Designing a nanobody against YhcF

The target is YhcF, a bacterial DNA-binding transcriptional regulator of the GntR family.

Target sequence: MADFIRIDPTSKVPPYEQIRSIVAIAAANGELPVGYRLPTVRALAGQLSVAVNTVARAYRELEQAGVVETRGRSGTFVAASGDDQRAEALAAARAYAEVISRVGLDHEEAVEILRAALRS

Starting nanobody sequence: EVKLVESGGGLVQPGGSLRLSCAASGFPFHIYIMGWYRQTPGKQRDLVADIRMLGITNYGDSVKGRFTISRDNTKNTVYLQMNSLKPEDTAVYYCARRTSAYTPAVDYWGQGTQVTVSS

All structures and binding outcomes here are computed predictions, not measurements.

The first variant makes the replacement M53→H in CDR2 of the starting nanobody. M53 nestles against target residues F4, A26, E31 and L32, and its backbone hydrogen-bonds to E31. Compared with the parent, meaning the best design so far, the predicted binding outcome is a loss. The variant has no reliably modelled position on the target, so its contacts are unknown. A rigid, polar imidazole probably suits this largely hydrophobic patch less well than methionine does.

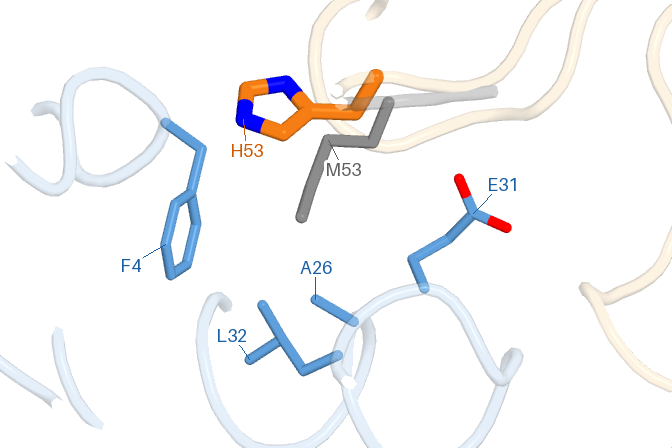
M53→H is overlaid on the parent's pose near target F4, A26, E31 and L32, with the old side chain gray, the new one orange and target residues blue. Dashes in these pictures mark polar contacts in a single prediction; the description keeps to bonds found in a majority of the models.

S100→N + Y102→I + A105→Y alters CDR3. S100 lies against target N29, Y102 meets target N29 and G30, and A105 makes no lasting contact. The computed outcome is a loss of binding to the target, and the parent stays. No dependable complex emerges. Removing the tyrosine ring may cost useful packing, but the three replacements cannot be judged separately.

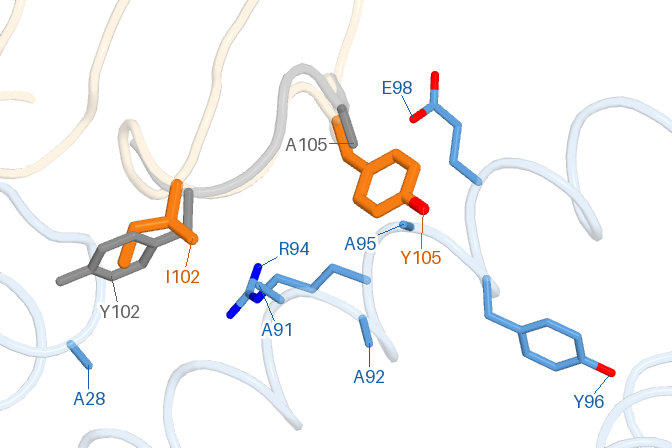
Y102→I and A105→Y are overlaid on the parent's pose, with target residues including A28, R94, Y96 and E98.

Next comes M53→I + S100→G + T103→S. M53 occupies the patch around target F4 and L32, S100 touches target N29, and T103 in CDR3 has no consistent partner. For binding to the target, the prediction is unfavorable. The binder's placement is uncertain. Glycine could make CDR3 too flexible, although nothing here singles it out from the other replacements.

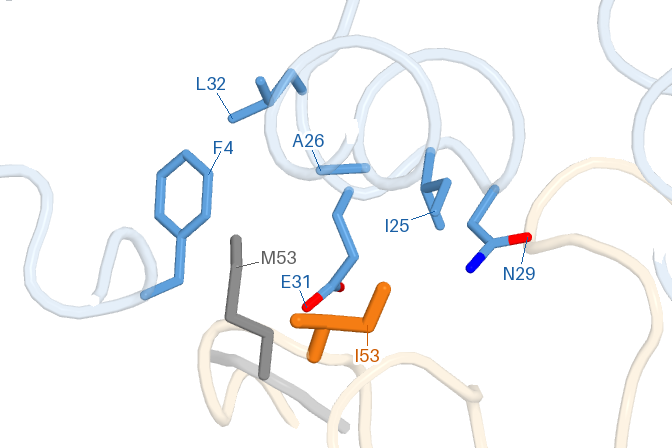
M53→I is shown with target F4, I25, A26, N29, E31 and L32.

I31→L + Y32→V + L54→D spans CDR1 and CDR2. I31 rests on target F4 and I25, Y32 grazes target I25 and N29, and L54 leans on target Y36. This combination is predicted to weaken the interaction, and it yields no trustworthy contacts. Putting a charged aspartate against an aromatic ring is a plausible cost, since it would shed water without gaining an opposite charge. Either CDR1 replacement could also contribute.

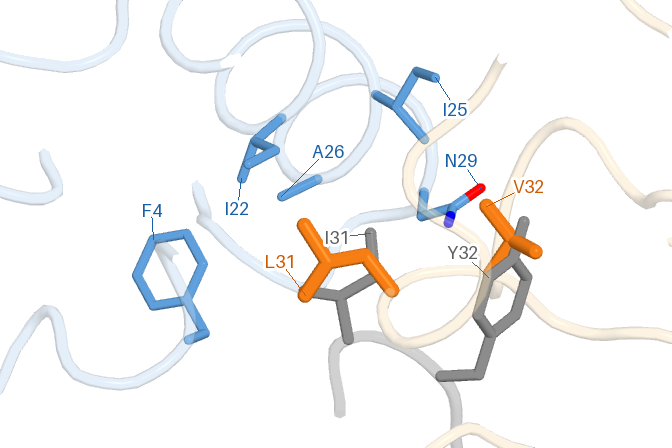
I31→L and Y32→V are shown with target F4, I22, I25, A26 and N29.

T103→I changes a single CDR3 residue that has no persistent contact with the target. Here the call is that predicted binding is down. The model cannot place the variant with confidence, and the parent's contacts do not explain why. An indirect effect on loop shape is one possibility.

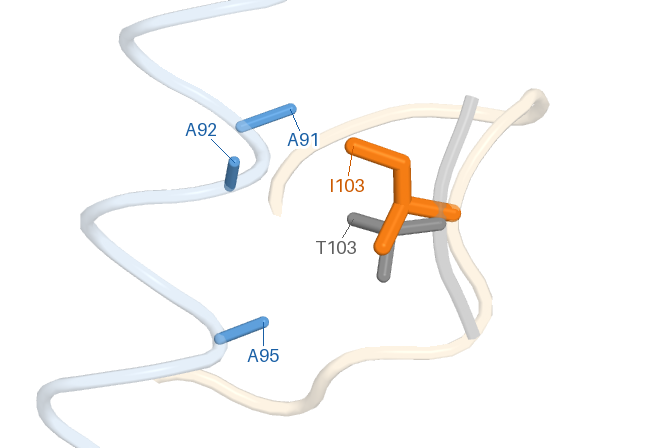
T103→I is overlaid on the parent's pose, with target A91, A92 and A95.

Y102→N replaces the CDR3 ring that covers target N29 and G30. Carrying it, the binder is expected to be impaired in binding relative to the parent. No convincing bound arrangement is found. Glycine leaves the target backbone exposed, and a broad aromatic face probably covers such a surface better than a small amide. That reading also fits the earlier loss involving isoleucine here.

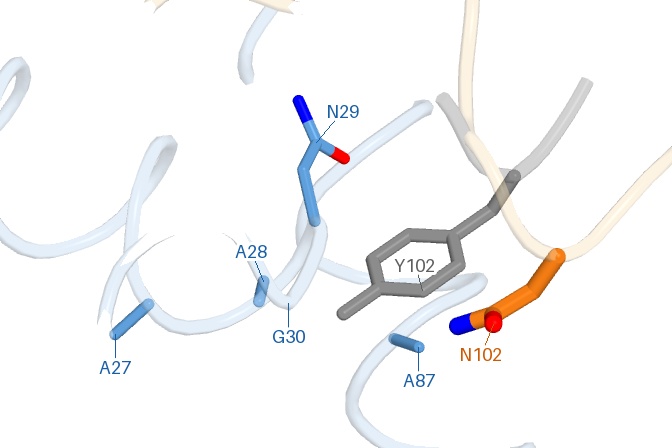
Y102→N is shown with target A27, A28, N29, G30 and A87.

The next variant is H30→K + M53→K + D107→E. H30 in CDR1 hydrogen-bonds to the backbone of target F4 and lies against F4 and R6. M53 sits in its hydrophobic patch, while D107 in CDR3 has no regular partner. Set against the parent, the modelled binding outcome is a loss, with no clear bound geometry. Lysine at 30 might be repelled by target R6, and lysine at 53 would bring charge among nonpolar groups, but neither is tested alone.

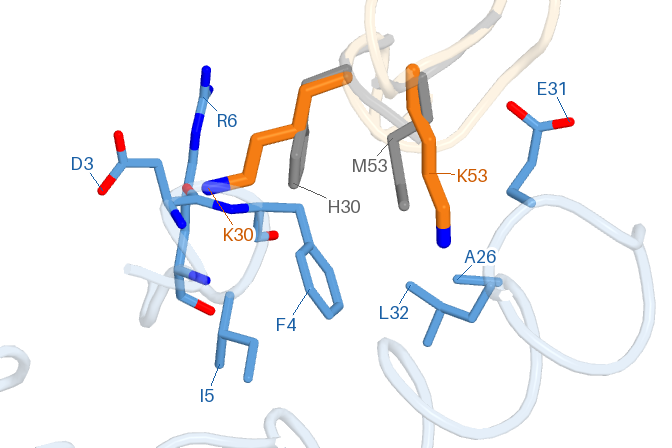
M53→K and H30→K are overlaid on the parent's pose, with target residues including F4, R6, A26, E31 and L32.

In M53→I + T99→Q, the methionine that meets target F4, A26, E31 and L32 changes along with a CDR3 threonine that only brushes target N29 and R94. The predicted outcome is a loss of binding to the target. The new contacts cannot be established. Isoleucine keeps position 53 hydrophobic while changing its shape, and the cause could lie in either replacement or in their pairing on this parent.

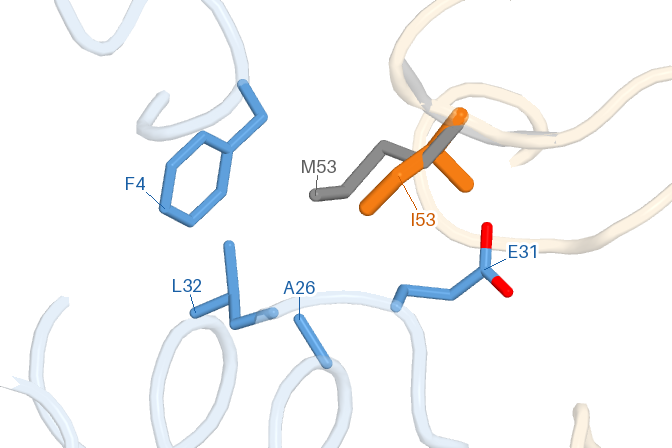
M53→I is overlaid on the parent's pose, with target F4, A26, E31 and L32.

T103→Q puts a longer polar side chain at a CDR3 position with no stable hold on the target. Its computed effect on binding is unfavorable. The complex is poorly defined, so contacts again offer no explanation. Since both isoleucine and glutamine fare worse, threonine's small size or hydroxyl group may help the loop take its binding shape.

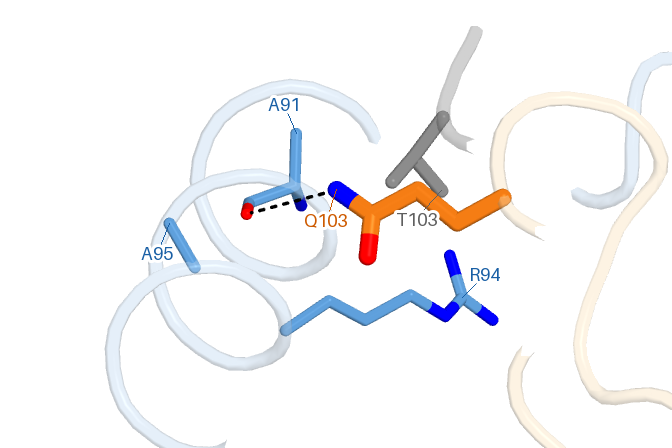
T103→Q is shown with target A91, R94 and A95.

A105→E + V106→P changes neighbouring CDR3 residues, neither in sustained contact with the target. The thing to know about this pair is that it weakens the predicted interaction. There is no reliable complex to inspect. Proline restricts the backbone and glutamate adds charge, so either might disturb the loop.

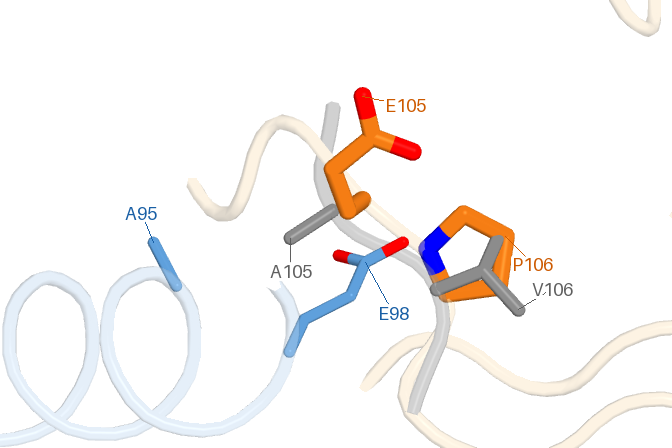
A105→E and V106→P are overlaid on the parent's pose, with target A95 and E98.

H30→D + I33→Y + V106→K follows. H30 engages target F4 and R6, I33 in CDR1 presses against target E31, and V106 has no steady partner. The call for this variant is that modelled binding is down, leaving the starting design as the parent. Its position on the target is unresolved. A bulky tyrosine could crowd target E31, though the two new charges may matter as well.

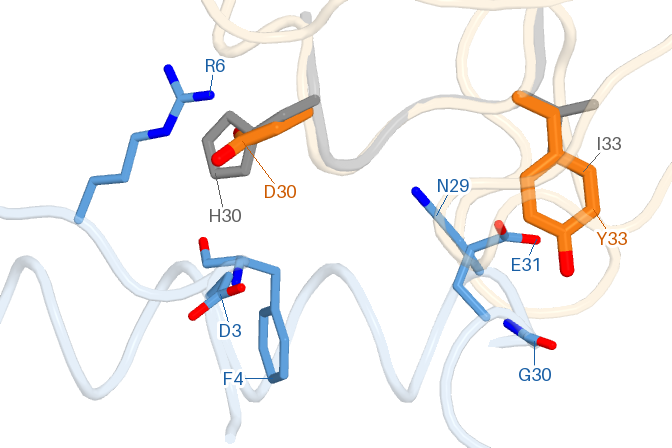
H30→D and I33→Y are overlaid on the parent's pose, with target residues including F4, R6, G30 and E31.

I33→A shortens the CDR1 side chain that presses against target E31. With this replacement, the binder is predicted to be improved in binding, and it becomes the new parent. A33 only skims E31, so the gain comes with less contact at this position. Target E31 also forms a salt bridge with binder R52 and a hydrogen bond with the backbone of binder M53. A smaller neighbour may leave it more room for those interactions, which would fit the loss involving tyrosine at 33.

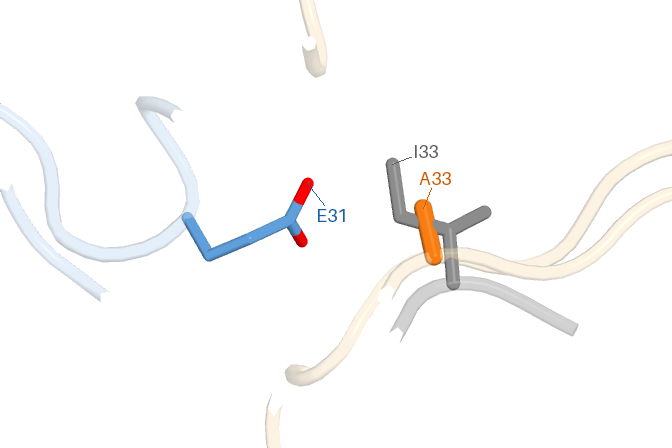
I33→A is shown with target E31.

On the A33 parent, the next variant is H30→Q + M53→I + T99→E. H30 contacts target F4 and R6, M53 contacts target F4, A26, E31 and L32, and T99 lightly touches target N29. The predicted binding outcome is a gain, and all three replacements are carried forward.

Q30 still rests on target F4 but lacks histidine's backbone hydrogen bond and R6 contact. I53 keeps target F4 and E31, including the hydrogen bond, and gives up A26 and L32. Binder I31 now reaches target A26 and binder L54 reaches target F4 and L32, while binder Y32 loses its packing with target I25. This redistribution may underlie the gain, but no single replacement can take the credit.

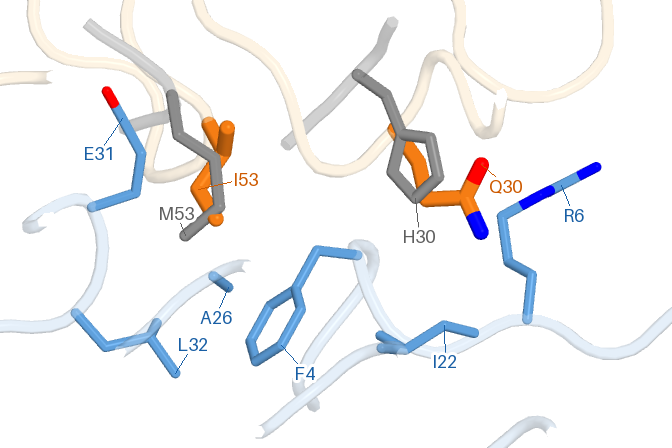
M53→I and H30→Q are shown with target F4, R6, I22, A26, E31 and L32.

I53→M restores methionine where isoleucine touches target F4 and E31. The computed outcome is no real change in binding, so the parent keeps I53. M53 adds contact with target L32, and binder Q30 and R52 gain hydrogen bonds to the backbones of target F4 and G30, respectively. Meanwhile, binder L54 loses target F4 and L32, and framework residue N73 loses a hydrogen bond to target D3. These shifts appear to cancel, suggesting that either hydrophobic residue serves in this setting.

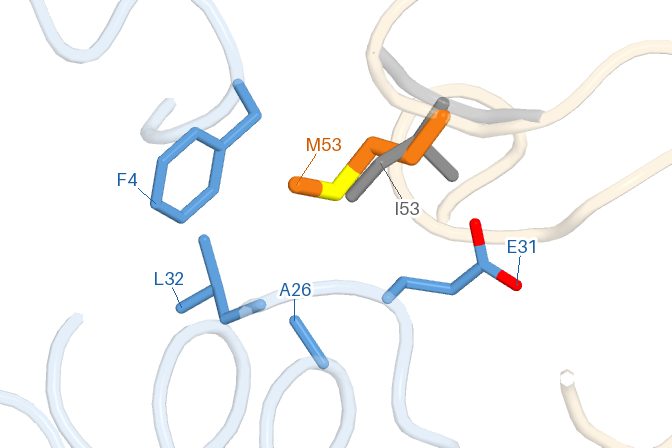
I53→M is shown with the parent overlaid on the variant's pose, beside target F4, A26, E31 and L32.

I53→M + L54→F pairs that reversal with a replacement next door. I53 touches target F4 and E31, and L54 lies against target F4, L32 and Y36. For binding, the prediction is favorable, and this variant becomes the parent. F54 keeps leucine's partners, and M53 adds target A26. Binder Q30 gains hydrogen bonds to target R6 and the F4 backbone, and binder Y32 regains target I25, although the bond from binder N73 to target D3 is lost. Because I53→M alone makes little difference, phenylalanine is the likely source of the gain, at least alongside methionine. Its larger ring probably fits better against the target's aromatic F4 and Y36.

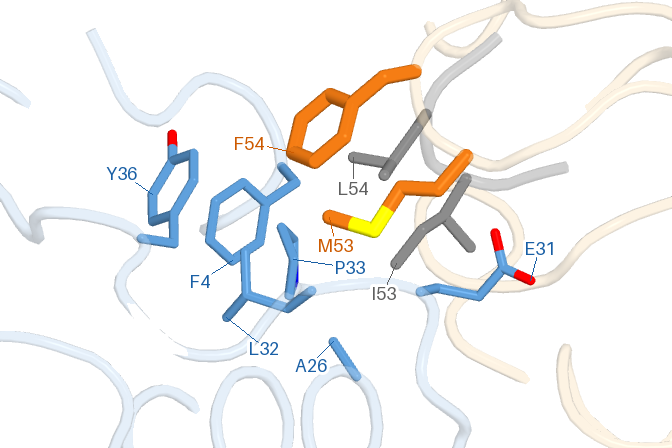
L54→F and I53→M are shown with target F4, A26, E31, L32, P33 and Y36.

R52→H + M53→R + F54→L changes a continuous stretch of CDR2. R52 forms the salt bridge with target E31, M53 meets target F4, A26 and E31, and F54 meets target F4, L32 and Y36. This set is predicted to weaken the interaction greatly, and the parent is retained. No credible complex is obtained. Histidine, shorter and mostly neutral, would probably lose the salt bridge, while arginine would put charge in the hydrophobic patch and leucine would remove the ring. Their individual shares are unknown.

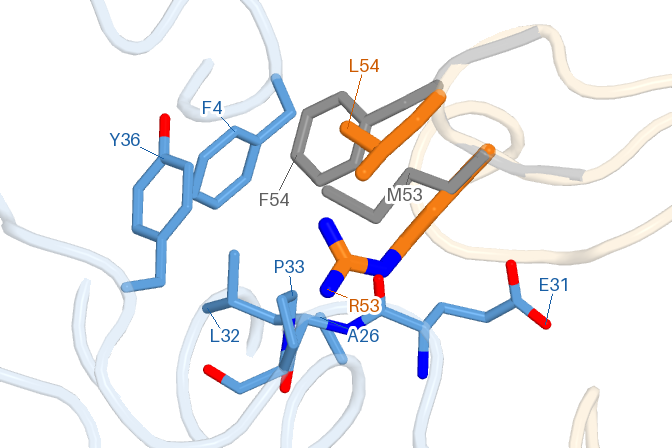
M53→R and F54→L are overlaid on the parent's pose, with target F4, A26, E31, L32, P33 and Y36.

The best design overall carries H30→Q + I33→A + L54→F + T99→E, with methionine back at 53. Its interface is confidently modelled, and its predicted binding is far better than that of the starting nanobody.

Final sequence: EVKLVESGGGLVQPGGSLRLSCAASGFPFQIYAMGWYRQTPGKQRDLVADIRMFGITNYGDSVKGRFTISRDNTKNTVYLQMNSLKPEDTAVYYCARRESAYTPAVDYWGQGTQVTVSS

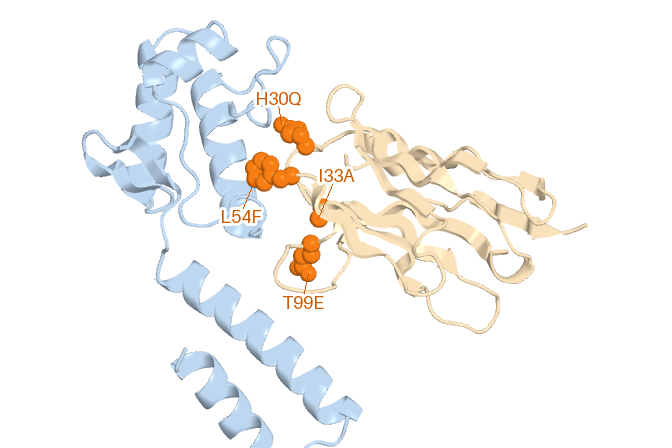
The whole final complex shows the target in pale blue and the binder in pale orange, with side chains that differ from the start as orange spheres.

Against YhcF, the predictions favor a hydrophobic surface laid over target F4, I22, I25, A26, L32 and Y36. The binder supplies it with I31 and Y32, methionine or, in some settings, isoleucine at 53, and preferably phenylalanine at 54. Polar contacts border this surface. Binder R52 pairs with target E31, beside which a small alanine at binder position 33 is preferred. Binder Q30 hydrogen-bonds to the target F4 backbone and, along with framework N76 and the N73 backbone, to target R6. In CDR3, S100, A101 and the aromatic Y102 cover target N29 and G30, with a backbone hydrogen bond from A101 to N29.

The predictions disfavor histidine at binder position 53, asparagine at 102, and isoleucine or glutamine at 103, even though T103 makes no lasting contact. With less certainty, because these come only in combinations, they also argue against charged residues at 30, 53 or 54, bulk at 33, losing R52, and replacing A105 or V106.